Substitutions in a nanobody against a nuclear transport factor 2 family protein

A tryptophan lies on a strand of the target, a nuclear transport factor 2 family protein from Rhodobacterales, in a site it shares with phenylalanines, leucines and several charged residues. The binder is a nanobody. Every structure and effect on binding described here comes from computation, not experiment.

Target sequence: MNAPTDLINAVETYLDGIHECSVDKLNTVFHPASSLFDSDNGTVFVEPIESFLQDVSTRVSPASVGQAREAEILMIDYLSPINATVKIRIRAHKNVFVDHLAFVKGEAGWQIVAKIWHLERLVDDVADLSAA

Starting nanobody: QVQLAESGGGLVQPGGSLRLSCSASGGNFFTFEMGWYRQAPGKQRELVASISIGSGRLTNYADSVKGRFTISRDNVEKRVYLEMNNLKPEDTAVYYCNADYFGTEYWGQGTQVTVSS

Structure prediction before any mutation:
Amino acid sequence: MNAPTDLINAVETYLDGIHECSVDKLNTVFHPASSLFDSDNGTVFVEPIESFLQDVSTRVSPASVGQAREAEILMIDYLSPINATVKIRIRAHKNVFVDHLAFVKGEAGWQIVAKIWHLERLVDDVADLSAA
Amino acid sequence: QVQLAESGGGLVQPGGSLRLSCSASGGNFFTFEMGWYRQAPGKQRELVASISIGSGRLTNYADSVKGRFTISRDNVEKRVYLEMNNLKPEDTAVYYCNADYFGTEYWGQGTQVTVSS
């Protein structure tokens, strides 16, 4: 299945993929050479997309336990018609994450080439995300 | 398959200190929320402390242990620790390591902590 040709649709596919733990949707919007990055105590952790998709395939999705999708697009910054950074917020269970997604547009559509993520806060209630 | 193993329990006098350790194998440790629970005789298992996924930036503590207990994690060695200071007889319990992987929980076998003079 081809990546979405519209950036907003690509972001929505990512948000649904995270919420549903859908390997098919996430595989559609992540570039095969992409990675996720974070840092811990000066050590940079790198997770190739194949490893991330394997992890996702083993998760209990927020959707499967009846949680509503709680997500928003905070910023879209086009560098050019074919390069963009998107900042999103999404809840998965009690974790509220903020991601920077680096997108490029190729023949197959918009794809994420890098994800940087941050655990913003822990919540027990949908109302907390809305109040932000 | 995720497996958790606790160590460091034992007998200690009131006011003493212990450090519990939990080693984890299987799964992607960086993405586990880790925690310590305890169960005293005749009581329900209760949360003692928890530490968030990733670098463990966010922690929570039971009111009864705040200021005395510290949770931490080592993502390279795949361990979580509970440093217990100024121990009291009411801290006597079996202490369990817990991992929460996006809604799925895993438990260790427990380690006994006894605070008695």

At the start, binder F30 in CDR1 and I53 in CDR2 both rest against that tryptophan, W117. CDR2 also follows target residues H118 to L122, CDR3 reaches target D55, R59 and H93, and binder E33 forms a salt bridge with target K94. Each mutant is made from the best design so far, called the template, and compared with it.

The first mutant combines T to N at position 31 in CDR1 with L to I at position 58 in CDR2. T31 has no lasting contact, while L58 lies against target L119, R121 and L122. The pair is predicted to strengthen binding and becomes the template. I58 keeps the same partners, N31 hydrogen-bonds to target D55, and binder Y101 gains contacts with that aspartate too. Better pairing with D55 is a plausible reason, though neither substitution is tested alone.

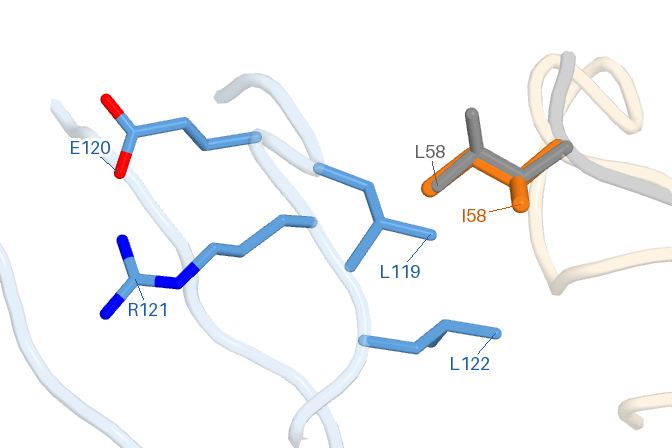
L to I at position 58 beside target L119, E120, R121 and L122, with the old side chain gray, the new one orange and target residues blue. Here and below, any dashes link polar atoms that lie close in one sampled model; the discussion ignores those that don't recur across predictions.

Next is I to L at position 53, where isoleucine touches target F97 and W117. This is predicted to be neutral, so I53 stays. Leucine keeps both contacts and adds target L119, suggesting that either isomer covers this hydrophobic patch adequately.

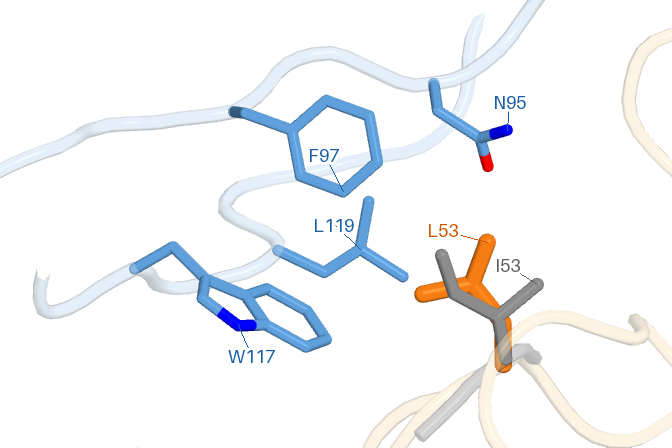
I to L at position 53, with target F97, W117 and L119.

I to V at position 58 alters the side chain lying along target L119, R121 and L122. The mutant underperforms in silico and is dropped. Valine reaches only L122, probably because it has one carbon fewer than leucine or isoleucine with which to span this strand.

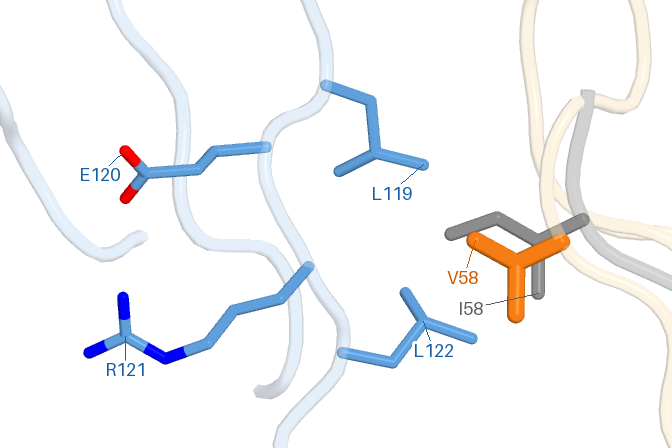
I to V at position 58, with target L119, R121 and L122.

In CDR3, Y to E at position 101 replaces a tyrosine that hydrogen-bonds to target T58 and to the side chain and backbone of D55, while leaning on D55 and R59. The result is a predicted loss, and Y101 stays. Glutamate holds no consistent contact, perhaps because the target aspartate repels it.

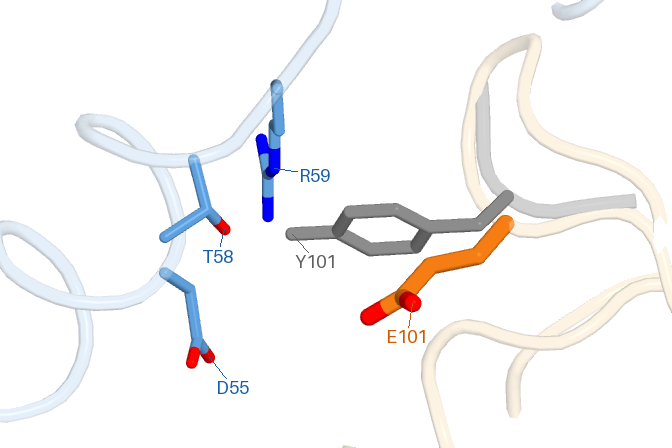
Y to E at position 101, with target D55, T58 and R59.

Y to F at position 101 removes the hydroxyl from the same tyrosine beside target D55, T58 and R59. Predicted binding is about the same, and the template is unchanged. The ring still rests on D55 and R59, without the hydrogen bonds. New ones elsewhere may compensate: binder N31 to target E47, binder T104 to the backbone of target T58, and a backbone pairing of binder F102 with target V60.

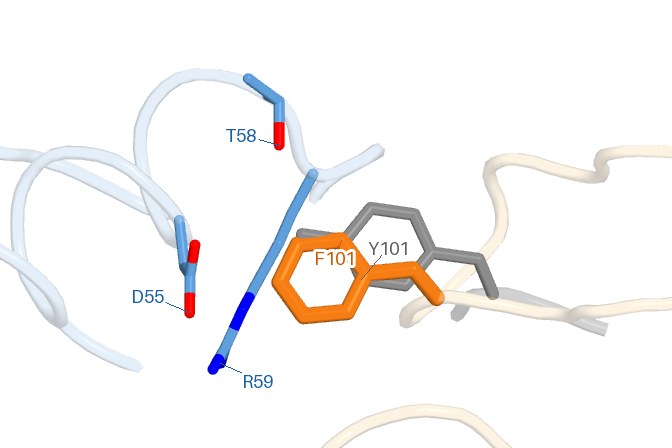
Y to F at position 101, with target D55, T58 and R59.

In CDR1, F to D at position 30 replaces a ring nestled against target D38, F45 and W117. This mutant is expected to be a far weaker binder and is discarded. Aspartate only grazes F45. It likely gives up the aromatic packing while bringing negative charge toward D38.

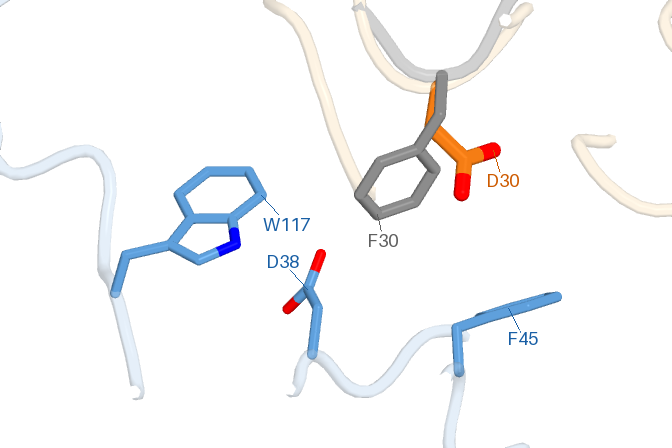
F to D at position 30, with target D38, F45 and W117.

F to Y at position 30 adds a hydroxyl to the ring touching target D38, F45 and W117. It outperforms the template in silico and is carried forward. Tyrosine retains that packing, also touches target D40, and hydrogen-bonds to D38. A ring with a donor at its tip seems well matched to an aromatic patch with an acidic edge.

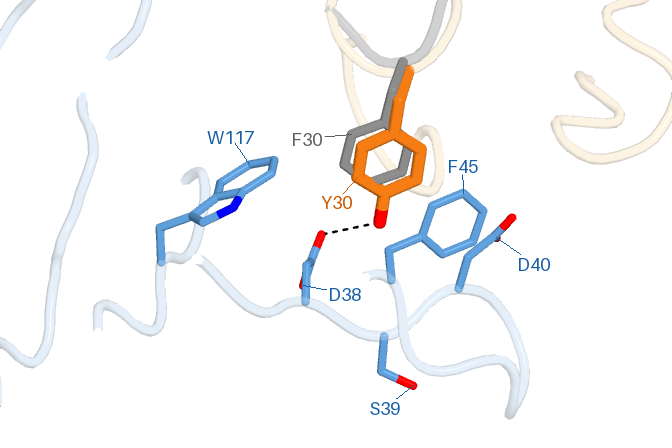
F to Y at position 30, with target D38, D40, F45 and W117.

S to N at position 52 in CDR2 comes together with F to L at position 102 in CDR3. S52 just brushes target L119, while F102 sits against target R59, H93 and F97 and hydrogen-bonds to H93 through its backbone. The predicted loss is large, and neither is kept. N52 settles against L119, but L102 retains only R59. Binder Y101 also loses its bond to the backbone of target D55, although binder N31 gains one to target E47. A loosened CDR3 may contribute, but this mutant cannot separate the two substitutions.

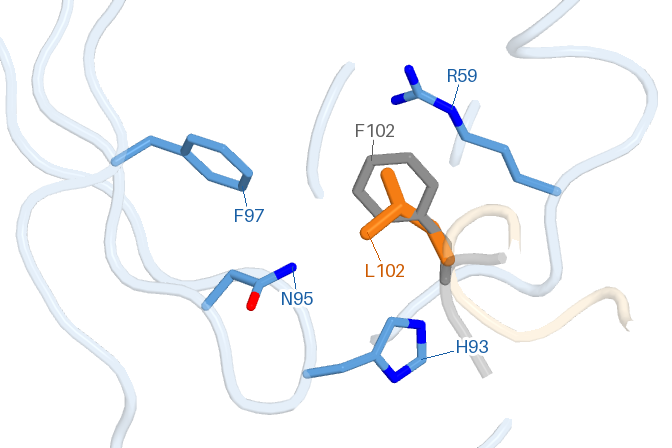
F to L at position 102, with target R59, H93 and F97.

T to F at position 59 changes a CDR2 residue with no persistent target contact. The substitution is predicted to be neutral and is not retained. Phenylalanine finds no partner either, so its extra hydrophobic surface apparently goes unused.

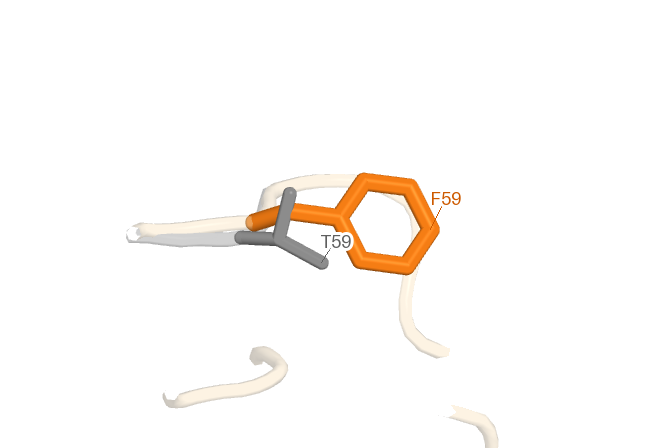
T to F at position 59, with no target residue near enough to draw.

Another mutant pairs Y to W at position 30 with T to R at position 59. Y30 hydrogen-bonds to target D38 and contacts D38, D40, F45 and W117, while T59 lies outside the interface. Together they are predicted to weaken binding, so the template stands. W30 keeps the packing partners but loses the hydrogen bond, and the new arginine engages nothing steadily. The missing bond is the likelier cause, though an effect of the arginine cannot be excluded.

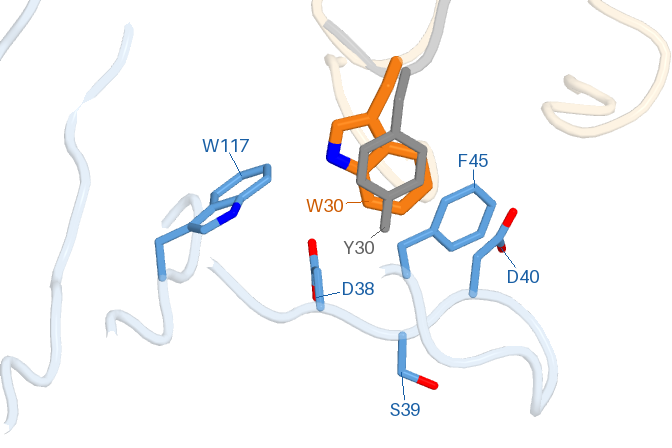
Y to W at position 30, with target D38, D40, F45 and W117.

I to L at position 53 returns, now with Y30 in the template and isoleucine still against target F97 and W117. There is no appreciable predicted change, and I53 remains. Leucine again adds target L119, a reminder that an extra contact need not improve a design.

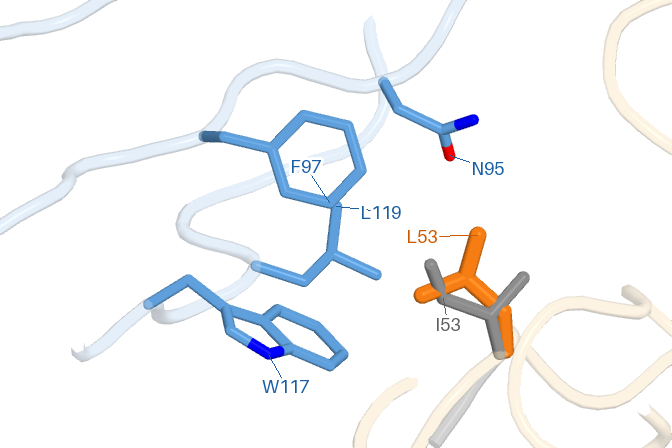
I to L at position 53, with target N95, F97, W117 and L119.

F to L at position 102 is then made alone, replacing the ring that meets target R59, H93 and F97. It is predicted to be deleterious and is set aside. Leucine touches only R59, and losing the other contacts with nothing in return probably explains the cost. The earlier double mutant fares worse still, which suggests that N52 adds a penalty in that combination.

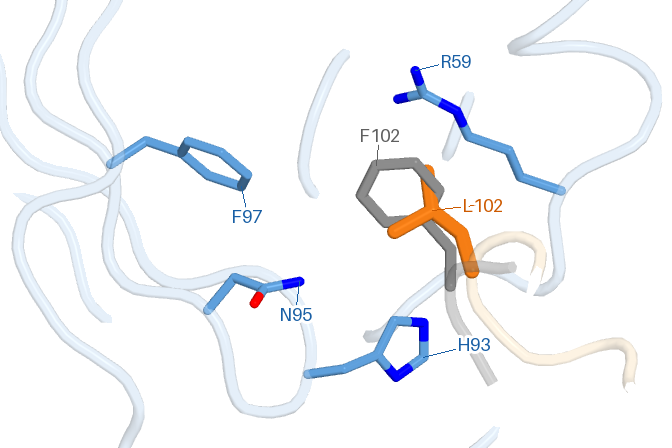
F to L at position 102, with target R59, H93, N95 and F97.

N to K at position 31 is combined with R to T at position 57 in CDR2. N31 hydrogen-bonds to target D55, while R57 lies on target H118 and bonds to the backbone of L119 and E120. The combination underperforms in silico and is not kept. K31 forms salt bridges with target E47 and D55 but sits near the positive charge of target R59, and T57 only skims H118 and L119. Repulsion, the lost bonds to the backbone, or both may outweigh the salt bridges.

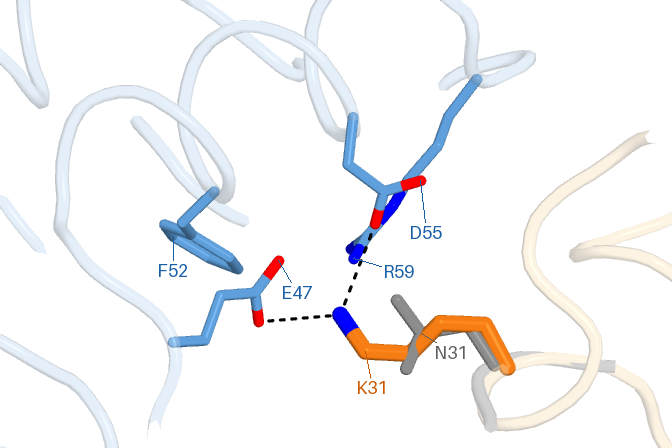
N to K at position 31, with target E47, D55 and R59.

F to P at position 102 again replaces the phenylalanine that contacts target R59, H93 and F97. The mutant performs about as well as the template in silico, and F102 stays. Proline rests on H93 and gains a backbone-to-backbone hydrogen bond with target V60. Leucine does neither, so these contacts may be what makes up for the missing aromatic ring.

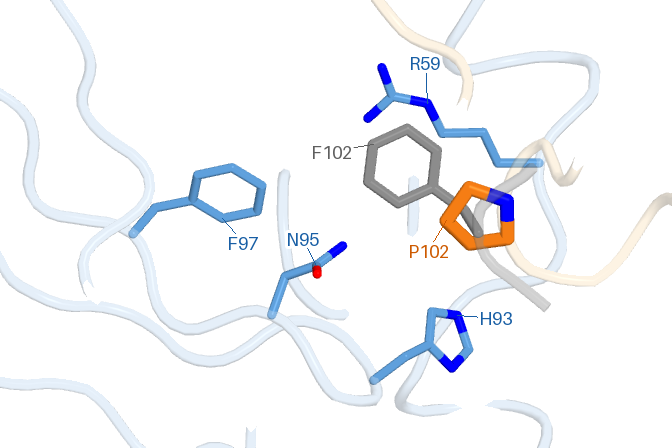
F to P at position 102, with target R59, H93 and F97.

Y to N at position 101 puts a small amide where tyrosine bonds to target D55 and T58 and leans on D55 and R59. This brings a predicted gain, and the mutant becomes the template. Asparagine hydrogen-bonds to D55, T58 and R59. Binder F102 now pairs with the backbone of target V60 and touches A92, and binder N31 bonds to target E47. An uncharged group that both donates and accepts hydrogen bonds probably suits these oppositely charged neighbours in a way glutamate cannot.

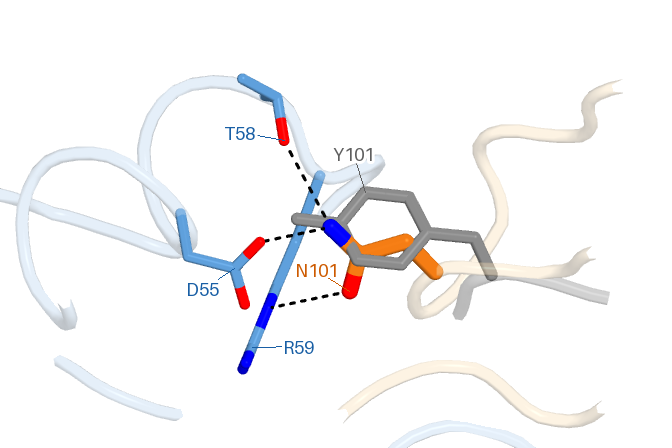
Y to N at position 101, with target D55, T58 and R59.

Y to E at position 30 exchanges the tyrosine that bonds to target D38 and sits against D38, F45 and W117. A weaker binder is expected, and Y30 is retained. Glutamate still touches D38 and F45, but it loses W117 and places its charge beside the aspartate. Both changes likely hurt, and new contacts from binder N28 to target S51 and D55 do not make up the difference.

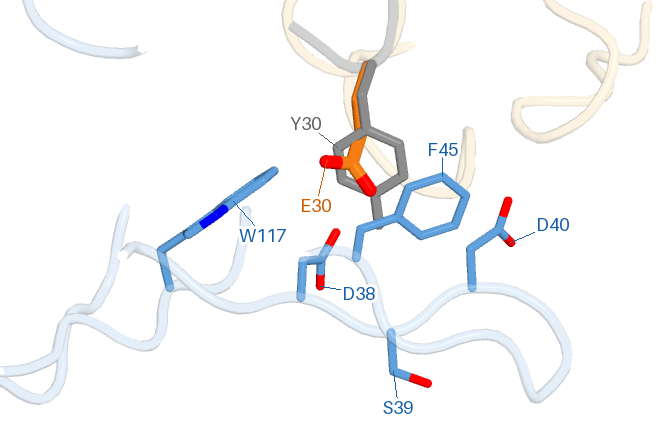
Y to E at position 30, with target D38, F45 and W117.

The best design overall carries F to Y at position 30, T to N at position 31, L to I at position 58 and Y to N at position 101. It is expected to be a far stronger binder than the starting nanobody, and its interface is modelled with confidence.

Final nanobody: QVQLAESGGGLVQPGGSLRLSCSASGGNFYNFEMGWYRQAPGKQRELVASISIGSGRITNYADSVKGRFTISRDNVEKRVYLEMNNLKPEDTAVYYCNADNFGTEYWGQGTQVTVSS

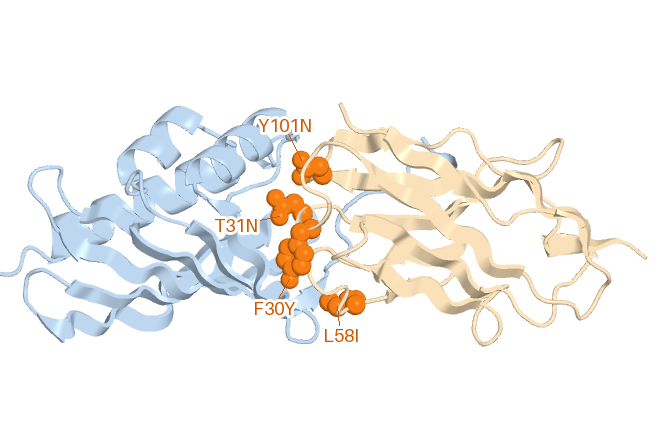
The final complex, with the target pale blue, the binder pale orange and side chains that differ from the start as orange spheres.

For this target, the predictions favor an aromatic ring at binder position 30 against target F45 and W117, preferably tyrosine, which also bonds to D38. They favor neutral amides facing target E47, D55, T58 and R59, clearly at binder position 101 and more tentatively at 31, which is never changed alone. Isoleucine or leucine suits position 53 and apparently 58. Position 102 accepts phenylalanine or proline, both of which keep contact with target H93. The best design also retains binder R57 along the backbone of target L119 and E120, and binder E33 against target K94.

The predictions argue against acidic residues at binder positions 30 and 101, each of which faces a target aspartate, and against valine at 58 or leucine at 102, which give up packing. Added bulk at binder position 59, away from the target, offers no predicted benefit.